The target is a Cro/Cl family transcriptional regulator, or possibly one domain of it, and the binder is a 117-residue nanobody (VHH).

Target sequence: MQIVLYQLRKQNDISQEKMADVIGKTSVSYRNKELGRTDFSSSEMFKIANFFHKSISEIFIDNTTQSVN

Starting nanobody: EVQLVESGGGLVQPGGSLRLSCAASGGTLSTFTTGWFRQAPGKEREFVAAINTSRGLTAYADSVKGRFTISADNSKNTAYLQMNSLKPEDTAVYYCAKQRGGTGYDWGQGTLVTVSS

This is the structural model for those sequences.
């Protein structure tokens, strides 16, 4: 669950459909990523960060930026 | 590996209250996001609430906002879901989940909550 992203979206009254458009994905794909079922890509995180005028680290918690062996 | 054990489920009348607990072992809850999800028979698992105590963050699904409260006691390595004003549509198996530092969750076995007259 991306708690900060969820709160930012809700606070700004933005639909998951709108956020899906921001990253060029379906609403189902975005919802799964927001819930933490699947990862946002680096490109998707950058697009979201720019949309909110924030850094990636401010928005994406518990994030894994590299594979961990 | 974190092991999660849910407790506190049961049968309650509409308008009643229950407090669910999620005790963790083999890891610390406070480091990563812990959440509650629920699954009613024949339905998809849905998000209920999440907490990250190290960042001071909480989130709630719209269907439970104002009625449910997520909290944690780091000294007991336990998360809680206080459920008030329960409705028949809250009937489900409730799962505690801890995020693994990225995507994916460690899941508990679930505790059944039944809201019925």
């Amino acid at each position: 669950m991306q708690i900060v992203l969820y709160q930012l979206r809700k606070q700004n009254d933005i639909s998951q459909e709108k956020m899906a458009d921001v990253i060029g994905k379906t609403s189902v794909s975005y919802r799964n990523k927001e819930l933490g079922r699947t990862d946002f890509s680096s490109s998707e995180m950058f697009k979201i960060a720019n949309f909110f005028h924030k850094s990636i680290s401010e928005i994406f918690i518990d994030n894994t930026t590299q594979s961990v062996n | 590996e974190v092991q999660l054990v849910e407790s506190g489920g049961g049968l309650v009348q509409p308008g009643g209250s229950l407090r669910l607990s999620c005790a963790a072992s083999g890891g610390t809850l406070s480091t990563f996001t812990t959440g509650w999800f629920r699954q009613a028979p024949g339905k998809e698992r849905e998000f209920v609430a999440a907490i990250n105590t190290s960042r001071g963050l909480t989130a709630y699904a719209d269907s439970v906002k104002g009625r449910f409260t997520i909290s944690a006691d780091n000294s007991k390595n336990t998360a809680y879901l206080q459920m008030n004003s329960l409705k028949p549509e809250d009937t489900a198996v409730y799962y505690c989940a801890k995020q693994r530092g990225g995507t994916g969750y460690d899941w508990g076995q679930g505790t059944l909550v039944t809201v019925s007259s």

The site combines helical residues of the target (Ile3, Val4, Tyr6, Gln7, Lys10 and Leu35) with loop residues (Met1, Gly36, Arg37, Asp39, Phe60 to Thr64, and Gln66). Numbering runs sequentially along each chain and follows no antibody scheme. All structures here are computed, and every statement about binding is a prediction drawn from a modelled interface, not a measurement. Each step introduces mutations into the best design so far, and mutated residues always belong to the binder.

## Step 1: position 57

Leu57 to Phe appears, in the model, to impair binding. In CDR2, Leu57 rests against target Ile3 and Val4, an aliphatic side chain on an aliphatic patch. The variant cannot be placed reliably on the target, so its contacts are unknown. A rigid ring may fit this patch less well than leucine, which is kept.

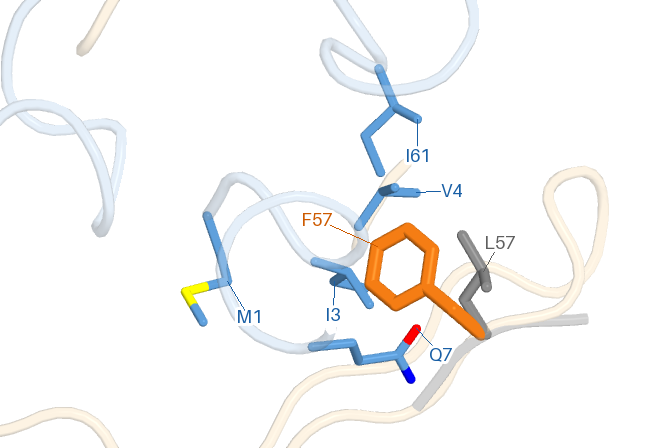
Leu57 to Phe, laid onto the earlier pose near target Ile3 and Val4, with the old side chain gray, the new one orange and target residues blue. Dashes in these pictures mark polar contacts in a single prediction; the text goes by what most predictions agree on, which may be fewer bonds.

## Step 2: positions 101 and 105

The model suggests that Gly101 to Pro with Tyr105 to Arg, both in CDR3, leaves affinity lower than before. Gly101 only grazes target Asp62 and Thr64, whereas Tyr105 hydrogen-bonds to the backbone of target Met1 and Leu35. No dependable pose emerges. Either a stiffer loop or the loss of the tyrosine could be responsible, and both mutations are dropped.

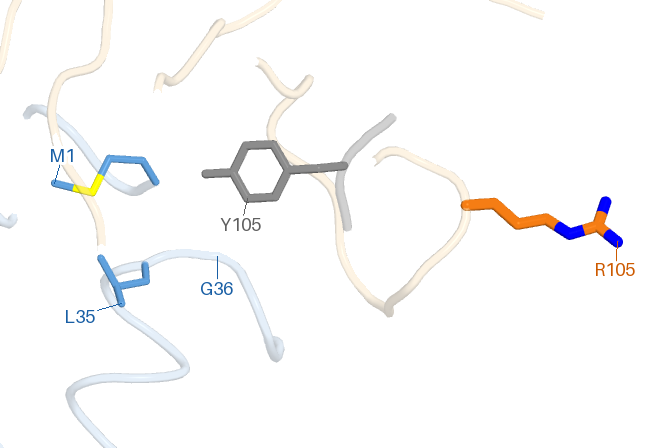
Tyr105 to Arg, overlaid on the earlier pose with target Met1, Leu35 and Gly36.

## Step 3: positions 57 and 102

The predicted effect of Leu57 to Phe with Gly102 to Leu is a reduction in binding. Gly102, in CDR3, makes a main-chain hydrogen bond with the backbone of target Asp62, an approach that a side chain might obstruct. The variant's placement is uncertain, however, and Phe57 is unfavorable alone, so Leu102 cannot be judged separately. Neither is kept.

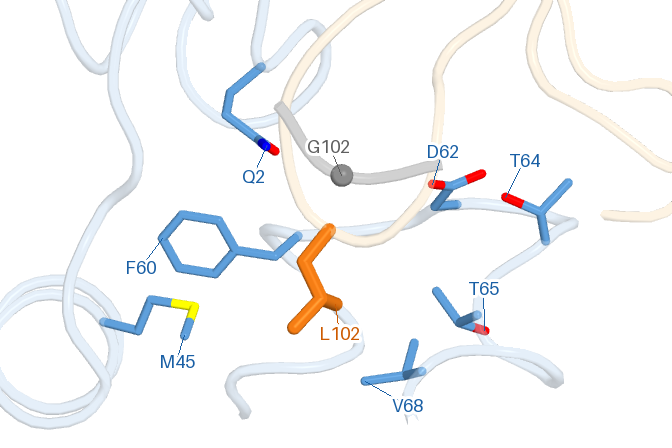
Gly102 to Leu, with target residues including Phe60, Asp62 and Thr64.

## Step 4: position 104

Gly104 to Lys is predicted to weaken binding. This CDR3 glycine forms a backbone-to-backbone hydrogen bond with target Gly36, and the lysine variant has no trustworthy pose. The close approach of the main chains may leave little room for a side chain, so glycine stays.

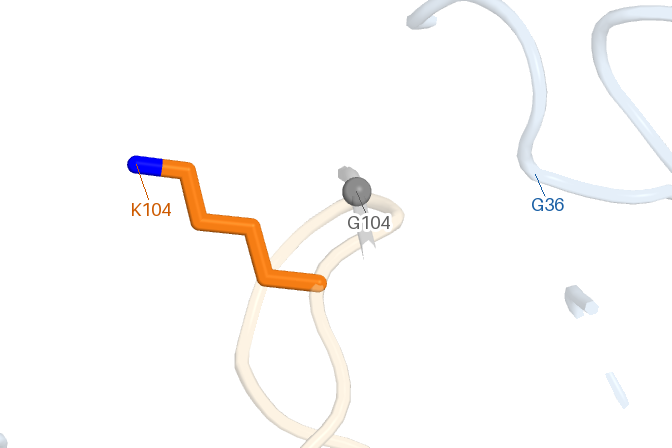
Gly104 to Lys beside target Gly36.

## Step 5: position 32

The model suggests that Phe32 to Ser leaves affinity higher than before. In CDR1, Phe32 lies against target Asp62, a poor chemical partner for a nonpolar ring. Serine hardly reaches that residue, but binder Gln99 now packs against it and gains a hydrogen bond to the backbone of target Gly36. Removing the ring may let CDR3 settle closer. Ser32 is carried forward.

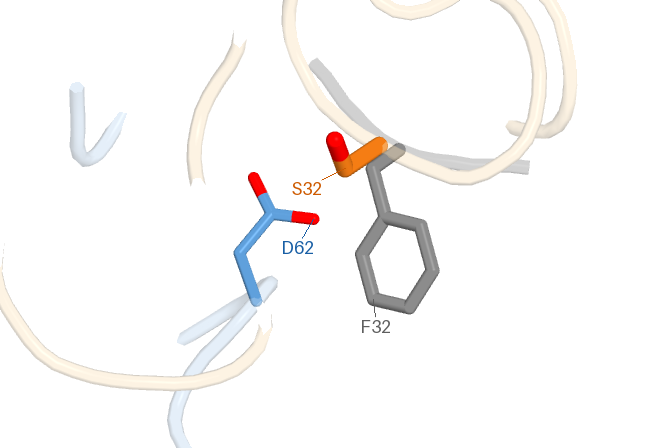
Phe32 to Ser beside target Asp62.

## Step 6: positions 32 and 33

The computed effect of Ser32 to Asn with Thr33 to Asn is a large reduction in binding. Ser32 makes little contact, but Thr33 packs against target Ile3 and hydrogen-bonds to target Asp62 through both backbone and side chain. The model finds no convincing pose. Losing threonine's combination of methyl and hydroxyl is a plausible cause, though it is not isolated. Both mutations are discarded.

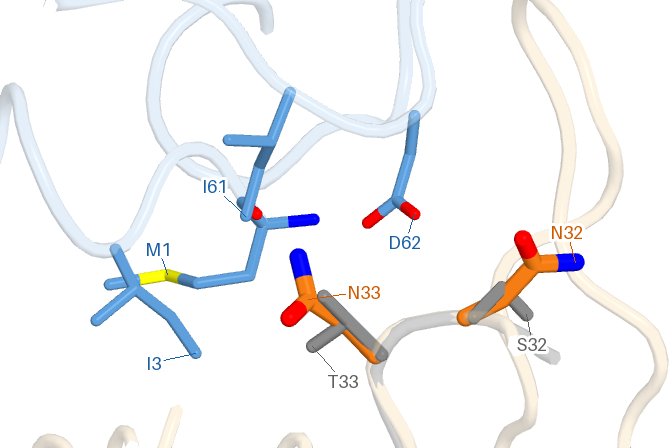
Ser32 to Asn and Thr33 to Asn, superposed on the earlier pose near target Ile3 and Asp62.

## Step 7: positions 32 and 101

Ser32 to Phe with Gly101 to Gln appears to impair modelled binding. The restored ring only brushes target Asp62, and Gln101 skims target Asn63 to Gln66 without gripping. Hydrogen bonds from binder Thr33 to target Asp62 and from binder Gln99 to target Gly36 are lost, as is the packing of binder Ala50 on target Met1. This is consistent with step 5, although glutamine may contribute. Neither is retained.

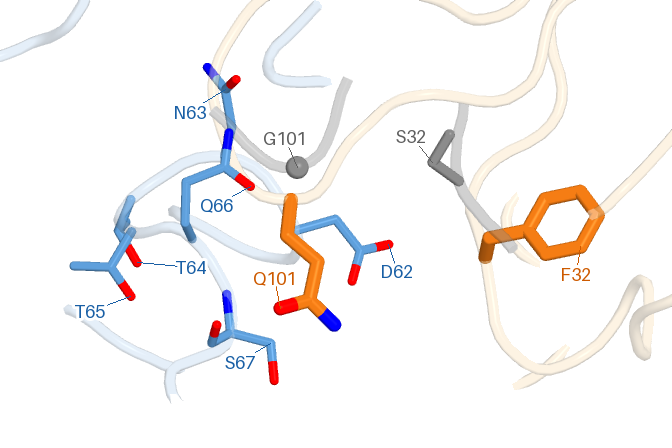
Ser32 to Phe and Gly101 to Gln, with target Asp62 to Ser67.

## Step 8: positions 102 and 105

The model suggests that Gly102 to Gln with Tyr105 to Leu leaves affinity far lower than before. Gly102 now lies at the fringe of target Asp39 and Thr64. Tyr105 packs against target Met1, Leu35 and Gly36 while keeping its hydrogen bonds, which a leucine side chain cannot make. That loss may matter, but the pair yields no reliable pose and the mutations cannot be separated here. Both are dropped.

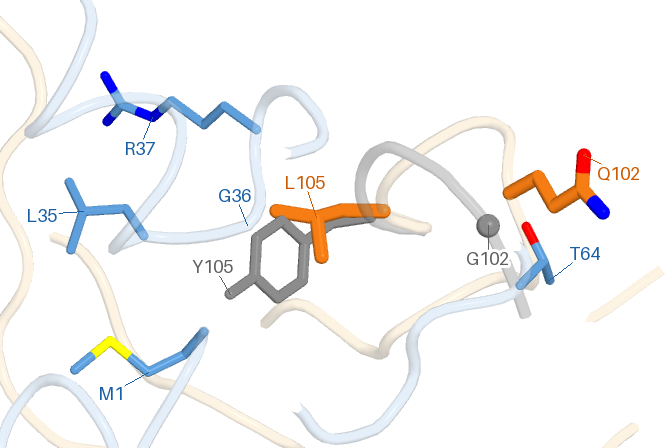
Gly102 to Gln and Tyr105 to Leu, laid onto the earlier pose with target Met1, Leu35 to Arg37, and Thr64.

## Step 9: position 59

The effect of Ala59 to Ile on predicted binding is a large reduction. The methyl group of this CDR2 alanine sits against target Tyr6, and its neighbors Thr58 and Tyr60 use their backbones to hydrogen-bond to target Gln7 and Tyr6, respectively. The variant cannot be positioned with confidence. A branched side chain probably pushes this close-fitting segment away from the helix, and alanine is kept.

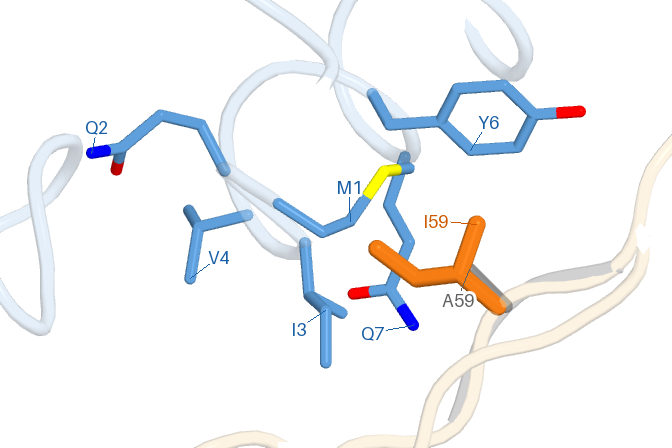
Ala59 to Ile, overlaid on the earlier pose near target Ile3, Tyr6 and Gln7.

## Step 10: position 52

Asn52 to Val appears to weaken binding in the model. Asn52, in CDR2, lightly touches target Ile3, Ile61 and Asp62. Valine packs against Ile3, as binder Ala59 now does, and binder Thr103 gains contact with target Asp39. However, binder Thr33 loses Ile3, and binder Ala50 loses both Met1 and Ile3. The new hydrophobic contact seems to displace existing ones, and asparagine stays.

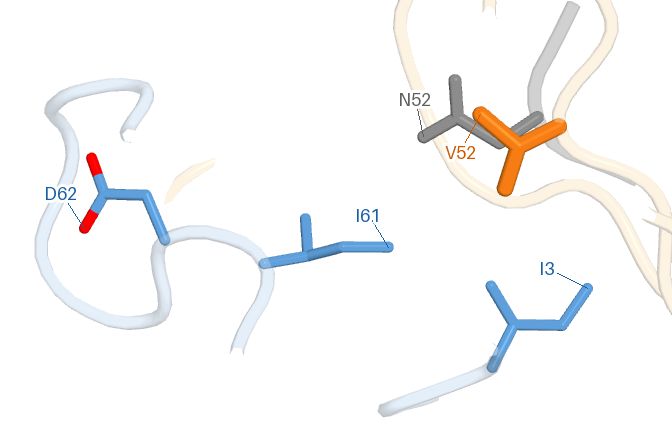
Asn52 to Val, with target Ile3, Ile61 and Asp62.

## Step 11: position 103

The model suggests that Thr103 to Ser raises affinity. In CDR3, Thr103 packs against target Thr38 and hydrogen-bonds to target Asp39 through its side chain. Serine packs against both and bonds to Asp39 through its backbone instead. Shedding the methyl group may let the loop lie closer while remaining polar. Ser103 is carried forward.

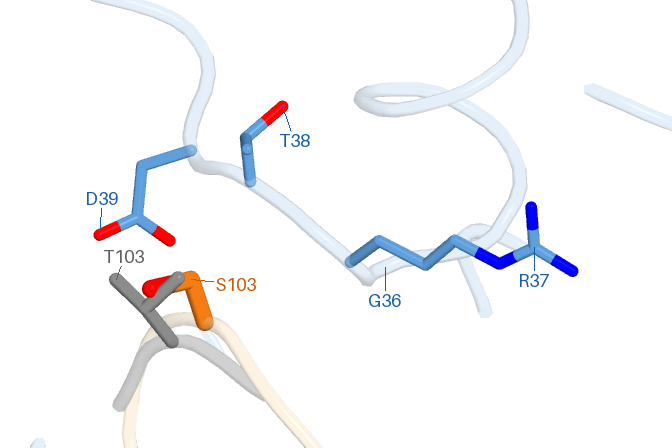
Thr103 to Ser, with target Gly36 to Asp39.

## Step 12: positions 58 and 101

The predicted effect of Thr58 to Asp with Gly101 to Arg is an improvement in binding. Asp58 preserves threonine's backbone hydrogen bond to target Gln7. Arg101 packs against target Thr64, which glycine scarcely reached. The visible gain is at position 101, but this step cannot assign credit to either mutation. Both are carried forward.

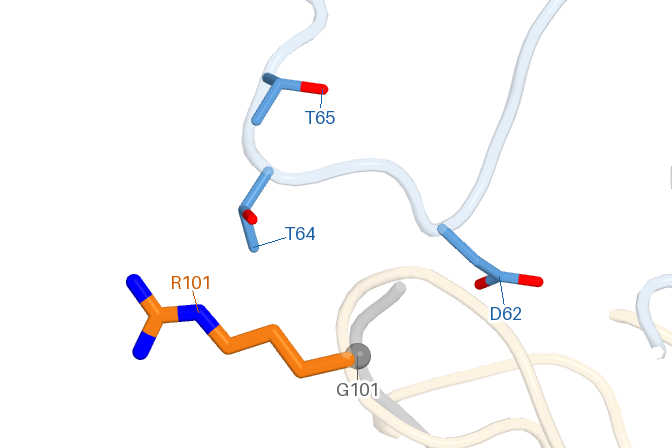
Gly101 to Arg, with target Asp62, Thr64 and Thr65.

## Step 13: position 105

Tyr105 to Leu appears to impair computed binding severely. Tyrosine lays its ring against target Leu35 and Gly36 and hydrogen-bonds to the backbone of target Met1 and Leu35. Leucine is shorter and has no hydroxyl, and the variant lacks a credible pose. Hydrophobicity alone seems insufficient here, and this mutation could account for the result of step 8. Tyrosine is kept.

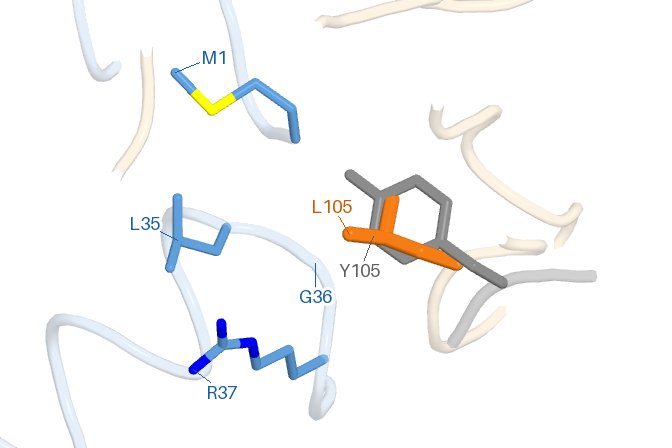
Tyr105 to Leu, with target Met1, Leu35, Gly36 and Arg37.

## Step 14: position 105

The model suggests that Tyr105 to Pro leaves affinity much lower than before. Proline offers neither the aromatic face nor the hydroxyl that tyrosine presents to the target around Leu35, and it constrains the CDR3 backbone. No reliable pose is obtained, plausibly because the same anchor is missing as with leucine. The mutation is discarded.

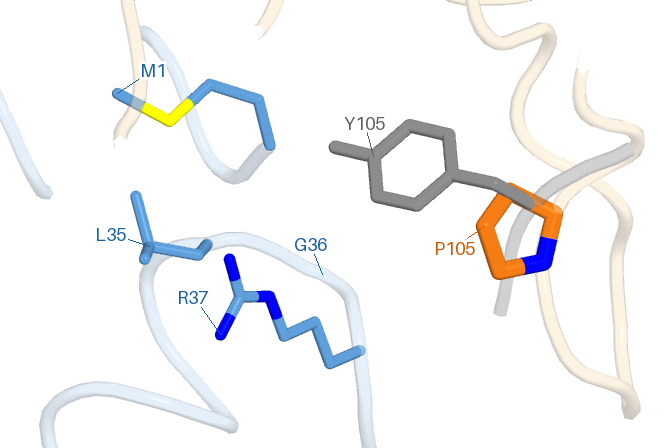
Tyr105 to Pro, superposed on the earlier pose with target Met1 and Leu35 to Arg37.

## Step 15: positions 58 and 105

The effect of Asp58 to Thr with Tyr105 to Leu is a large reduction in predicted binding. Both residues at position 58 have previously supported the backbone bond to target Gln7, whereas Leu105 alone is strongly unfavorable. The variant's pose is unresolved, and the result says little about position 58. Asp58 and Tyr105 remain.

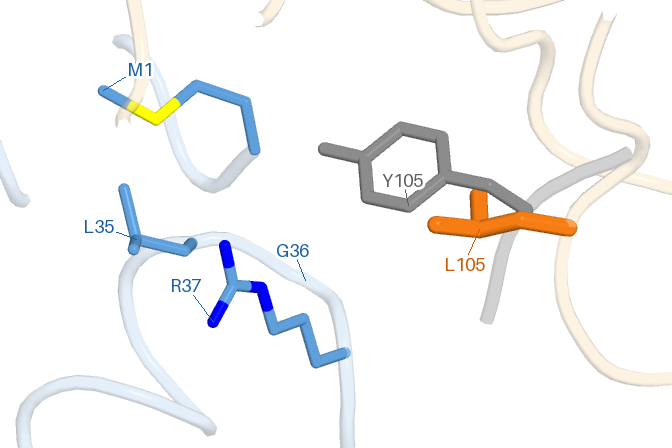
Tyr105 to Leu, laid onto the earlier pose with target Met1 and Leu35 to Arg37.

## Step 16: position 99

Gln99 to Tyr appears to improve binding in the model. In CDR3, Gln99 hydrogen-bonds to the backbone of target Met1 and Gly36 and packs against Gly36 and Asp62. Tyrosine gives up those bonds but keeps the packing, extends it to target Thr64 and hydrogen-bonds to target Asp39. Binder Arg101 gains a bond to the target Asn63 backbone, the backbone of binder Gly102 bonds to Asp39, and binder Ala59 reaches target Ile3. The ring probably helps by bridging the two target loops. Tyr99 is carried forward.

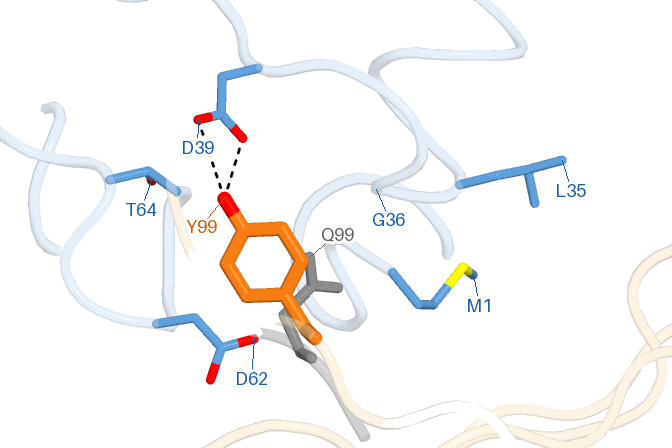
Gln99 to Tyr, with target residues including Gly36, Asp39, Asp62 and Thr64.

## Step 17: position 104

The model suggests that Gly104 to Glu lowers affinity sharply. Gly104 now only skirts target Gly36 and Arg37. Glutamate might in principle pair with that arginine, yet the variant has no dependable pose. Since lysine is also unfavorable, limited space or a need for glycine's flexibility is a likelier explanation than charge. Glycine stays.

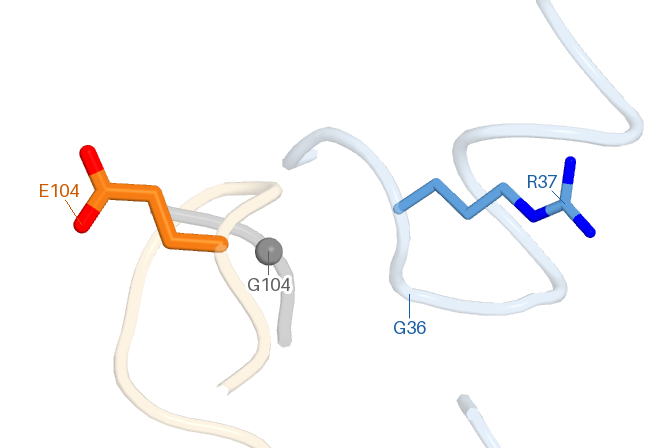
Gly104 to Glu, overlaid on the earlier pose beside target Gly36 and Arg37.

## Step 18: position 101

The computed effect of Arg101 to Gly is a large reduction in binding. Arginine hydrogen-bonds to the backbone of target Asn63 and packs against target Gln66, while glycine merely grazes Thr64. Other contacts also disappear: binder Ala59 with target Ile3, Gly102 with target Asp39, and Tyr105 with target Arg37. This reversal isolates a contribution from Arg101 in the present design, perhaps through steadying CDR3, and arginine is kept.

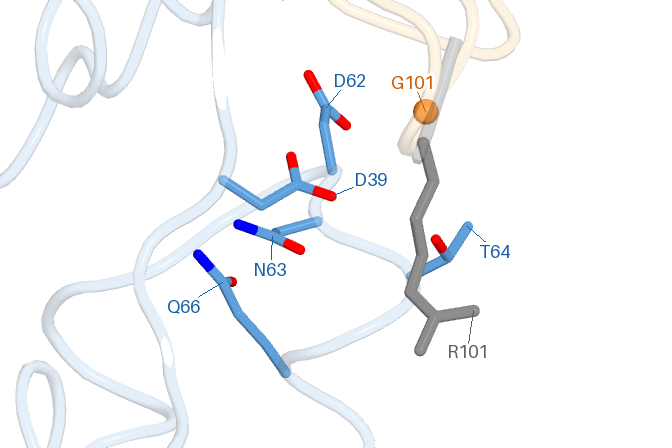
Arg101 to Gly, with target Asp39, Asp62, Asn63, Thr64 and Gln66.

## Step 19: position 57

Leu57 to Tyr is predicted to impair binding greatly. Leucine still rests on target Ile3 and Val4, and the tyrosine variant cannot be placed reliably. Together with the phenylalanine result, this suggests that the patch accommodates aromatic rings poorly. Leucine is retained.

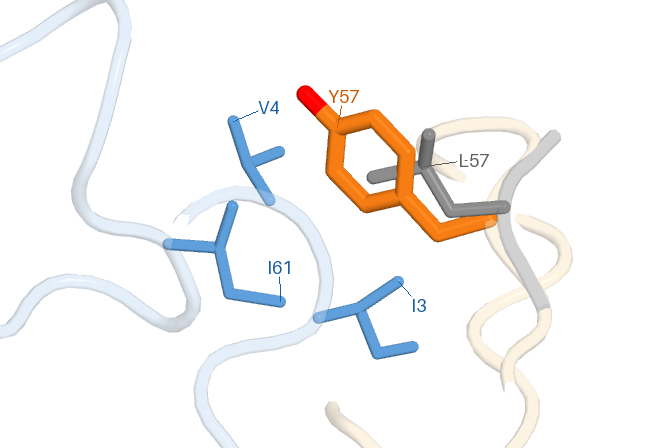
Leu57 to Tyr, superposed on the earlier pose with target Ile3, Val4 and Ile61.

## Final design and target preferences

The best design overall is that of step 16, which carries Phe32 to Ser, Thr58 to Asp, Gln99 to Tyr, Gly101 to Arg and Thr103 to Ser. Its interface is modelled with confidence, and it is predicted to bind far better than the starting nanobody.

Final sequence: EVQLVESGGGLVQPGGSLRLSCAASGGTLSTSTTGWFRQAPGKEREFVAAINTSRGLDAYADSVKGRFTISADNSKNTAYLQMNSLKPEDTAVYYCAKYRRGSGYDWGQGTLVTVSS

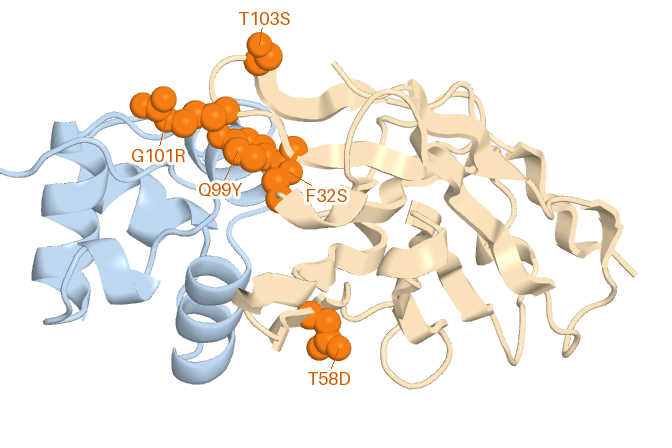
The final complex, with the target pale blue, the binder pale orange and side chains that differ from the start as orange spheres.

Against the target's N-terminal helix, the predictions favor compact nonpolar side chains: binder Leu57 on Ile3 and Val4, and Ala59 on Ile3 and Tyr6. Backbone hydrogen bonds from binder positions 58 and 60 flank that alanine. The binder framework also contributes, although it was not varied: Phe47 covers target Met1, Tyr6 and Leu35, and the binder's own Asp62 forms a salt bridge with target Lys10.

Against the target's loops, the predictions favor side chains that both pack and hydrogen-bond. Binder Tyr105 engages the backbone of target Met1 and Leu35, Tyr99 spans from target Gly36 and Asp39 to Asp62 and Thr64, and Arg101 reaches target Asn63 and Gln66. Binder Thr33 and Asn52 supply polar partners for target Asp62. Small residues are preferred nearby, with serine at binder positions 32 and 103 and glycine at 104; the case for glycine at 102 rests only on paired mutations.

The changes to avoid, according to the predictions, are aromatic rings at binder positions 32 and 57, added bulk at 59 or 104, valine at 52, and loss of Tyr105 or Arg101.